User: The target is a phytanoyl-CoA dioxygenase from Pseudomonadota, possibly a single domain of it, and the starting design is a 63-residue minibinder.

Target sequence: MMPLALATDGAQLIPAALDPTALATIESVLADLPPGQPGLRLASLPALASMLSATGAIGRHAAAHQGTTTKAVRAILFDKSPATNWALGWHQDRTIAVRTRIDTPGFGPWTLKSGIQHVAPPQSLLDRMLTLRIHLDPVGADNAPLLIAPGSHRLGRISESAVAALVARCGTHACLADRGDIWLYATPILHASDAASNPRHRRVLQIDYSADDLPGELNWLGII

Starting design: MVLDLSEKFKIFIFREGNLLILIFKRKDSDKPLMTKEINLEKTDPDEIIDDVLHFFNEVLEYT

Predicted complex (target, then binder):
């Protein structure tokens, strides 16, 4: 089996991307975060600023594709466990996180999620974004791996009514990972996850990267 | 309109001027978990429907 390629398939595994010292640092930072949600949206991760930078252990993988001006612009901690084991249907991410709502041509609709302002940007902005999933725990086929539809990142904004047919045409890939792996994917790729058949603790730190500045007074939320 | 999703959650959908407002919240809390605004004048009818469907997908992601 040939590994997936980011340009053609929209996703790529970076095996053993983080060594044990880097993983311990990340876990120490995340241990201070409040428990209780399967997807915790993070407004700030200043202790990880060096690792998330374009030259750091995490961010250099985004910079390899987006250049040295890329920045981490959104973070979500996923922690699936027996108590938080449900499926997410096939979908495409449509929004970015910003500091303050400022009505801006080409941007909308607006969604406030847990106190954080989100907006749907022009699709070309999402098409240039990358998402990194940092695996803190291994994920096998029986513990709800990320599913992607290879090549779907090239299809622009996909209407909800078209998703199922496009997944069928693209096929699916289960993004298995070991602890310390990073899955890198084009942010607009169609993705899903099933409920785990053998659920166990699996933490994923998801970071979005963009090299774009936003127009006018609009600013990325950022996480640094 | 009020939609009971479960014992714990509900969605409000209503129009305020030119905006369609969708609010997802817990039944036992005054603070919304998610609020989406769709501009009915700037959004084609097919896009409005698609944005509403996507909102429900986002709600399922949370729950």
């Amino acid at each position: 089996m040939m590994p997936l390629a980011l340009a053609t398939d929209g996703a790529q595994l970076i095996p053993a991307a983080l060594d044990p010292t880097a993983l311990a640092t990340i876990e120490s930072v995340l241990a201070d975060l409040p428990p209780g949600q399967p997807g915790l949206r993070l407004a700030s991760l200043p202790a990880l600023a060096s690792m998330l930078s374009a030259t750091g252990a995490i961010g250099r993988h985004a910079a390899a594709h987006q250049g040295t001006t890329t920045k981490a612009v959104r973070a979500i901690l996923f922690d699936k466990s027996p108590a938080t084991n449900w499926a997410l249907g096939w979908h495409q991410d449509r929004t970015i996180a910003v500091r303050t709502r400022i009505d801006t041509p080409g941007f909308g609709p607006w969604t406030l999620k847990s106190g954080i302002q989100h907006v749907a940007p022009p699709q070309s902005l999402l098409d240039r974004m990358l998402t990194l999933r940092i695996h803190l725990d291994p994920v096998g086929a029986d513990n709800a791996p990320l599913l992607i539809a290879p090549g779907s990142h090239r299809l622009g904004r996909i209407s909800e009514s078209a998703v199922a047919a496009l997944v069928a045409r693209c096929g699916t890939h289960a993004c298995l990972a070991d602890r310390g792996d990073i899955w890198l994917y084009a942010t607009p790729i169609l993705h899903a996850s099933d409920a785990a058949s053998n659920p166990r603790h699996r933490r994923v730190l998801q970071i979005d990267y963009s090299a774009d500045d936003l127009p006018g007074e609009l600013n990325w939320l950022g996480i640094i | 309109m009020v939609l009971d999703l479960s014992e714990k959650f509900k969605i409000f959908i209503f129009r305020e001027g030119n905006l369609l407002i969708l609010i997802f919240k817990r039944k036992d809390s005054d603070k919304p978990l998610m609020t989406k605004e769709i501009n009915l004048e700037k959004t084609d009818p097919d896009e409005i429907i698609d944005d509403v469907l996507h909102f429900f997908n986002e709600v399922l992601e949370y729950t």

How does the binder sit on the target?

Model: All the structures and binding effects here come from computation, not from measurement. The binder uses a strand and a helix. Its fourth strand runs along a target strand, with backbone hydrogen bonds from binder L33, T35 and E37 to target S114, L112 and W110, respectively. Binder M34 rests on target T111 and K113, binder K36 on target P109 and T111, and binder E37 forms a salt bridge with target R101.

The helix presents an acidic face. Binder D50 and D51 pair with target R94 and R157, binder E47 with R157, and binder E58 with target K113. Binder L53 and H54 lie against target E160, while farther along, binder N57 and E61 meet target H91 and L88.

User: What does L53Q/E58R do to the binder?

Model: It is a far poorer predicted binder than the starting design. These helix positions originally supply a leucine against target E160 and a salt bridge to target K113, and the variant cannot be placed on the target with confidence. Arginine facing lysine could be repulsive, but the effects of the two substitutions cannot be separated. The starting design remains the current lead.

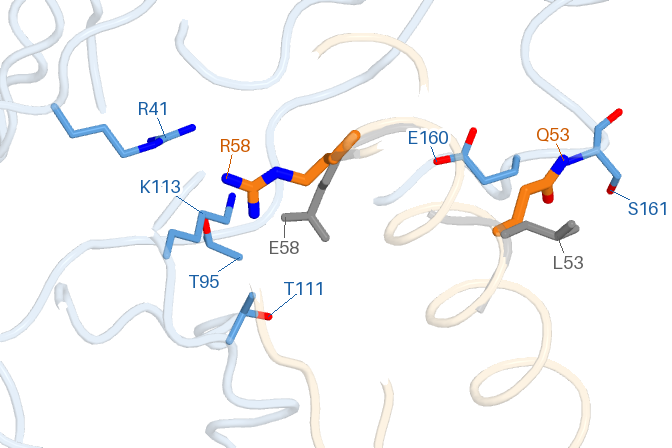
L53Q/E58R is overlaid on the starting pose near target K113 and E160, with old side chains gray, new ones orange and target residues blue. Here and below, any dashes link polar atoms that lie close in one sampled model; the discussion ignores those that don't recur across predictions.

User: What about E61R, toward the end of the helix?

Model: This design underperforms the current lead in silico. Like the glutamate, the arginine lies against target L88, and it adds a hydrogen bond to target H91. Elsewhere, binder K36 leaves target T111 and binder H54 loses its hydrogen bond to target R94, though it is unclear whether these shifts explain the result. The substitution is set aside.

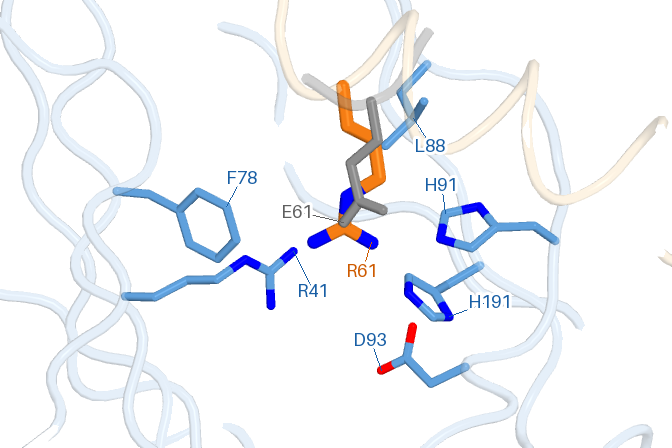
E61R is shown with target residues including R41, L88 and H91.

User: How does E47Y fare?

Model: It is expected to reduce affinity sharply. Binder E47, early in the helix, forms a salt bridge with target R157, whereas the tyrosine design has no reliable pose. A bulky neutral ring is probably a poor replacement for a carboxylate beside this arginine. E47 stays.

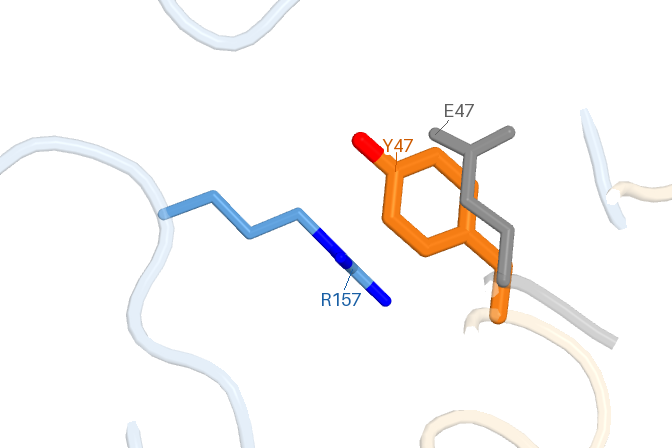
E47Y is shown beside target R157.

User: And H54D/L60W, both on the helix?

Model: The pair underperforms by a wide margin in silico. Binder H54 lies against target R94 and E160 and hydrogen-bonds to them, while aspartate keeps only the packing on R94. Binder L60 merely grazes target W86 and L88, and tryptophan settles against W86. The salt bridges from binder D50 to target R157 and from binder D51 to target R94 also disappear. Another acid near target E160 may unsettle this charged patch, but the tryptophan could contribute too. Neither is kept.

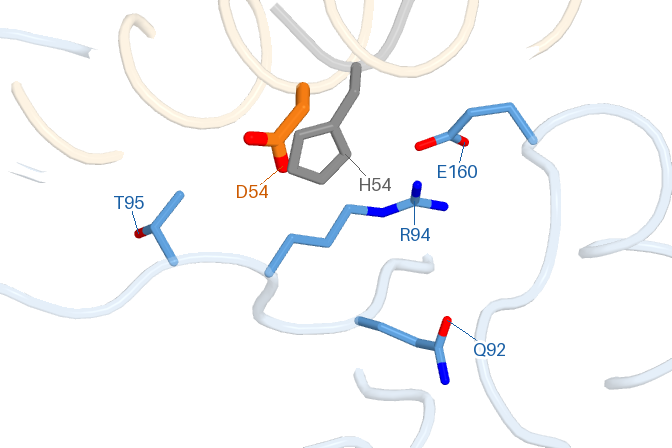
The H54D substitution is shown with target Q92, R94, T95 and E160.

User: What happens with L53A?

Model: The result is a poorer predicted binder. Alanine still touches target E160, and binder E58 and E61 gain packing on target K113 and F78. However, binder D50 loses its salt bridges to target R94 and R157, and binder H54 its hydrogen bond to R94. The larger leucine may help seat the helix so that its neighbors reach their partners, and it stays.

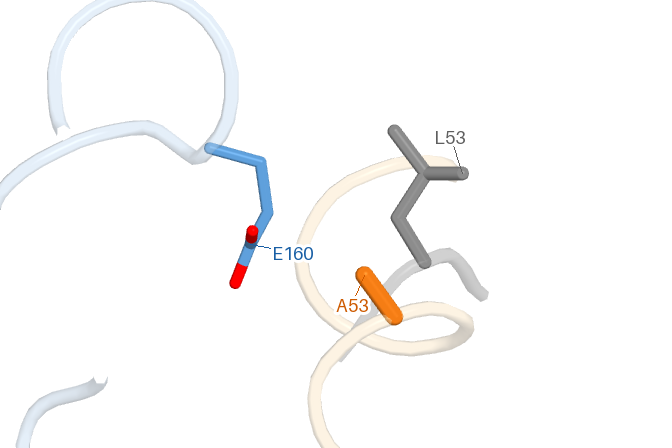
L53A is shown next to target E160.

User: What is the effect of K31E, in a binder loop?

Model: K31E is expected to enhance affinity, and this design becomes the current lead. Neither lysine nor glutamate makes lasting contact with the target, and the only change noted is the loss of binder H54's hydrogen bond to target R94, so the contacts do not explain the gain. A more negative binder might suit this arginine-rich site, but that is conjecture.

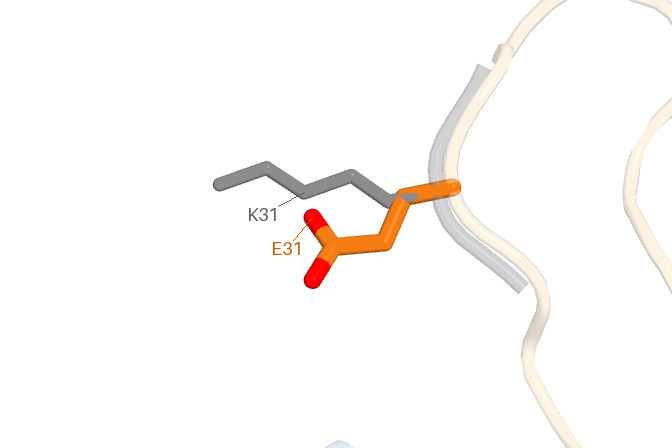
K31E is shown with no target residue close enough to draw.

User: With K31E in place, how does E47D compare?

Model: It underperforms the current lead in silico. The glutamate's salt bridge with target R157 dwindles to a glancing contact. Aspartate has the same charge but is one methylene shorter, so together with E47Y this suggests that the position needs both charge and reach. Glutamate is retained.

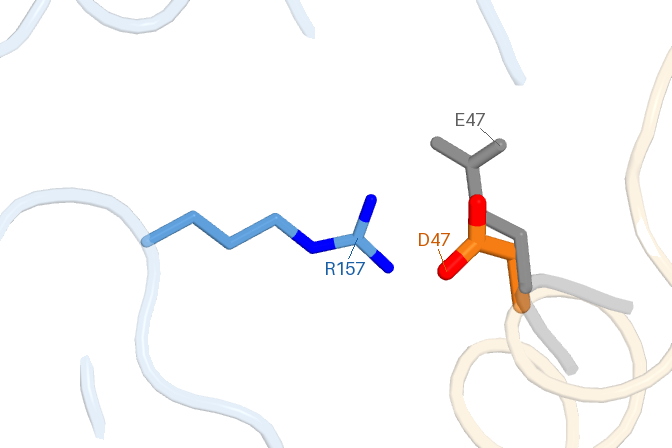
E47D is shown beside target R157.

User: What about D51L, a turn farther along the helix?

Model: Affinity is expected to fall. Leucine preserves the aspartate's packing on target P109 but cannot form its salt bridges with target R94 and R157. Binder K36 also trades its contact with P109 for a hydrogen bond to target T111. A hydrocarbon side chain seems poorly matched to a spot between arginines, and D51 stays.

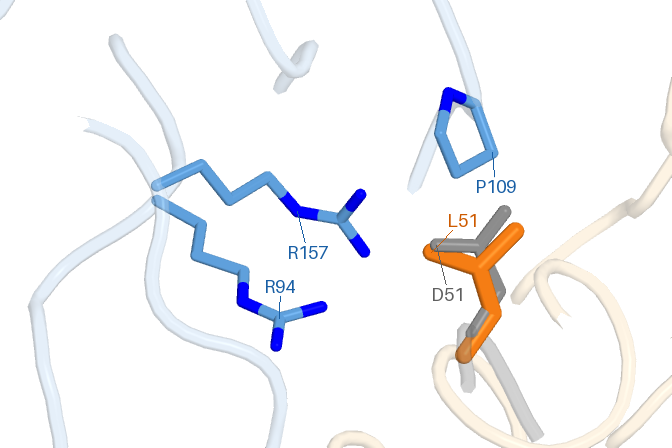
D51L is shown with target R94, P109 and R157.

User: What does the combination E61R/Y62E do?

Model: It outperforms the current lead in silico and takes its place. Binder R61 rests on target H91 as well as L88, where glutamate contacts only L88. Binder Y62 only brushes target P38, whereas E62 forms a salt bridge with target R41. The salt bridge from binder E47 to target R157 drops out of this model.

The new charge pair is a plausible source of the gain, since E61R alone underperforms in the starting design. But Y62E is not tested alone, and K31E is now present, so the credit belongs to the pair. Both carry forward.

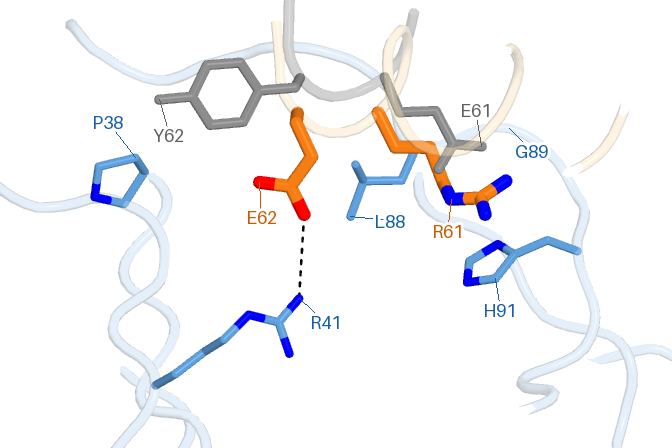
E61R/Y62E is shown with target P38, R41, L88, G89 and H91.

User: How does L53Y do on that background?

Model: This one is a poorer predicted binder than the current lead. Tyrosine lies against target E160 just as leucine does, so the contacts offer no clear explanation. With alanine also underperforming, a medium-sized aliphatic side chain may simply fit best. L53 is kept.

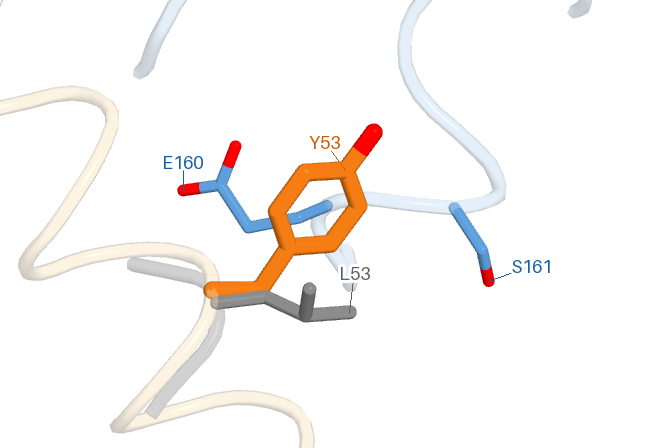
L53Y is shown with target E160 and S161.

User: And H54Y, next door?

Model: H54Y gives a better predicted binder, which becomes the current lead. Tyrosine keeps the histidine's packing on target R94 and E160, and exchanges the hydrogen bond to E160 for one to the backbone of target Q92. Its ring probably suits the long side chains on either side, while its hydroxyl reaches farther than histidine can.

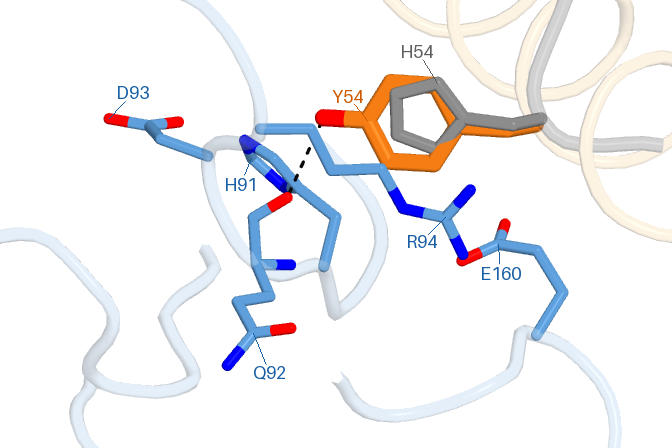
H54Y is shown with target H91, Q92, D93, R94 and E160.

User: Turning to the strand, what does K36M do?

Model: It is expected to reduce affinity relative to the current lead. Methionine rests on target P109, as lysine does, but binder Y54 loses its hydrogen bond to the target Q92 backbone. The local contacts do not explain this. Lysine's charge might help position the strand beside the binder's acidic helix. K36 stays.

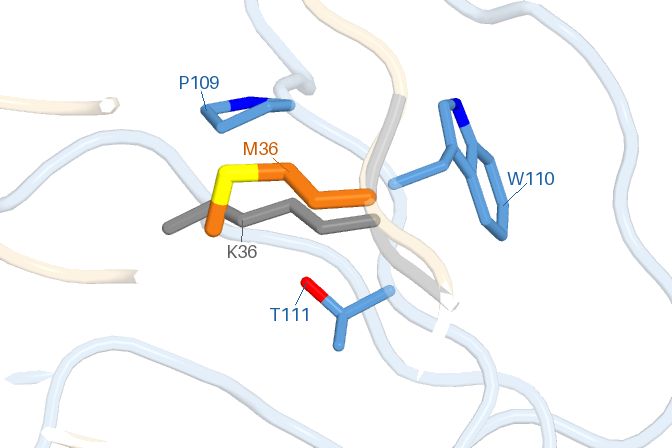
K36M is shown with target P109, W110 and T111.

User: What comes of D50Y?

Model: The design underperforms heavily in silico. Binder D50 forms salt bridges with target R94 and R157, packs against target S159 and hydrogen-bonds to the target E160 backbone. Tyrosine gives these up and takes on the contacts of binder Y54, bonding to the Q92 backbone and lying against R94 and E160. Y54 shifts toward target H91, and binder N57 loses a hydrogen bond to E160. Despite some new packing elsewhere, the ring appears both to remove a charged anchor and to displace its neighbor. It is dropped.

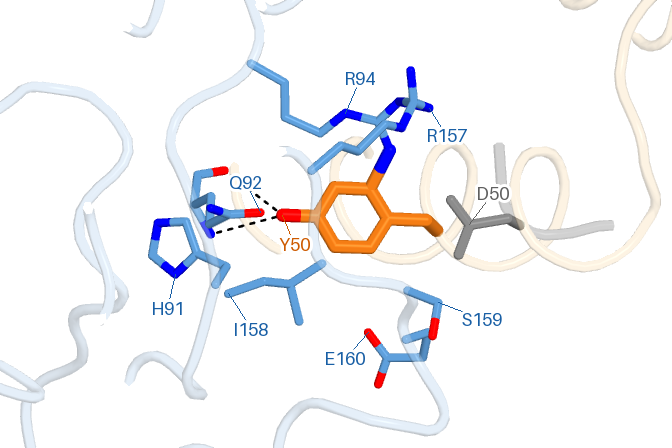
D50Y is shown with target residues including Q92, R94, R157, S159 and E160.

User: How does K36N compare with the current lead?

Model: It is a much poorer predicted binder. Asparagine hydrogen-bonds to target T111 but loses the lysine's packing on target P109, and binder M34 comes away from target K113. Methionine keeps the P109 contact at a smaller cost, which suggests that length matters here, perhaps along with charge. Lysine is retained.

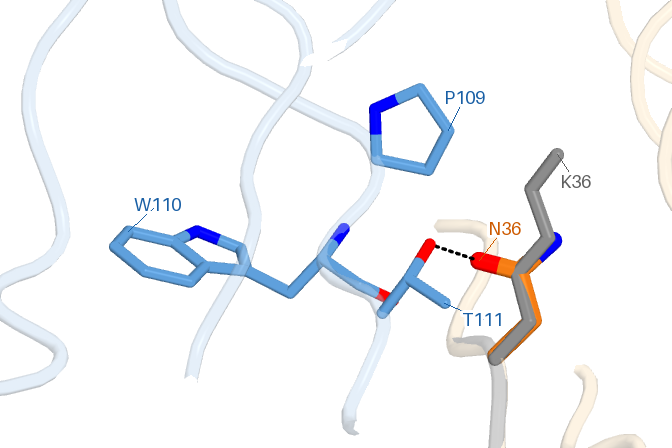
K36N is shown with target P109, W110 and T111.

User: What about L19Y, on the binder's third strand?

Model: Predicted affinity is essentially unchanged. Leucine has no persistent contact with the target, and tyrosine only skims target R101 and D103, probably too lightly to matter. The current lead keeps L19.

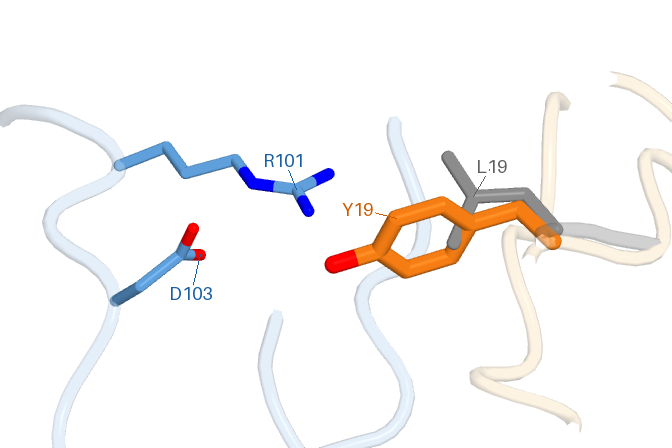
L19Y is shown with target R101 and D103.

User: And D50N?

Model: D50N is expected to reduce affinity. Asparagine keeps the packing on target S159 and the hydrogen bond to the target E160 backbone, but the salt bridges to target R94 and R157 vanish. Because the shape hardly changes, this points to the value of the charge, and tyrosine's larger penalty suggests that size matters too. D50 stays.

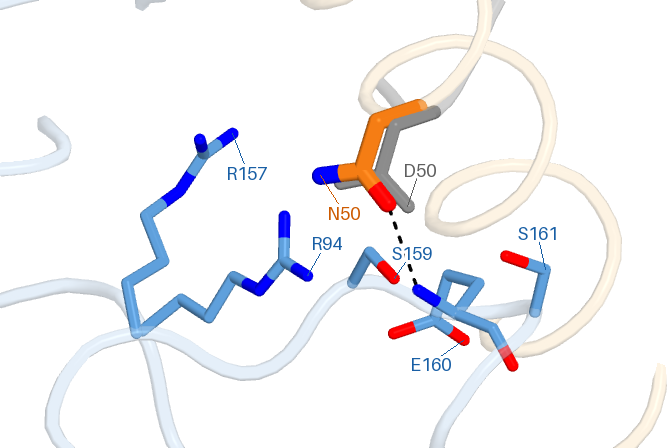
D50N is shown with target R94, R157, S159, E160 and S161.

User: Which design is best overall?

Model: The one carrying K31E/H54Y/E61R/Y62E. It is a far better predicted binder than the starting design, and its interface is modelled with confidence, including the salt bridge from binder E47 to target R157.

Final design: MVLDLSEKFKIFIFREGNLLILIFKRKDSDEPLMTKEINLEKTDPDEIIDDVLYFFNEVLRET

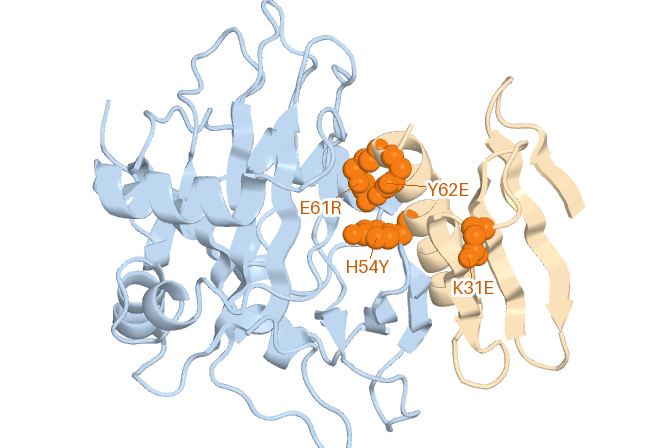
The final complex is shown with the target pale blue, the binder pale orange and the side chains that differ from the start as orange spheres.

User: What does this target want from a binder?

Model: The predictions favor a strand paired with target W110 to L112, beside a helix that offers acids to target R94 and R157. On that helix they prefer a glutamate's reach at binder position 47 and aspartates at 50 and 51. They also favor leucine at 53 against target E160, and tyrosine at 54 to lie on R94 and reach the Q92 backbone. Near the helix end, binder R61 and E62 are favored as a pair, meeting target L88, H91 and R41, while loop residue E31 helps without steady contact.

On the strand, lysine is preferred at binder position 36, against target P109. Binder M34, E37 and E58 keep their contacts with target T111, R101 and K113, respectively, although none is tested alone.

The predictions disfavor neutralizing the acids at 47, 50 and 51, and especially putting tyrosine at 47 or 50. They also weigh against shortening the side chain at 36 or 47, replacing leucine 53 with a much smaller or larger residue, and the pairs L53Q/E58R and H54D/L60W.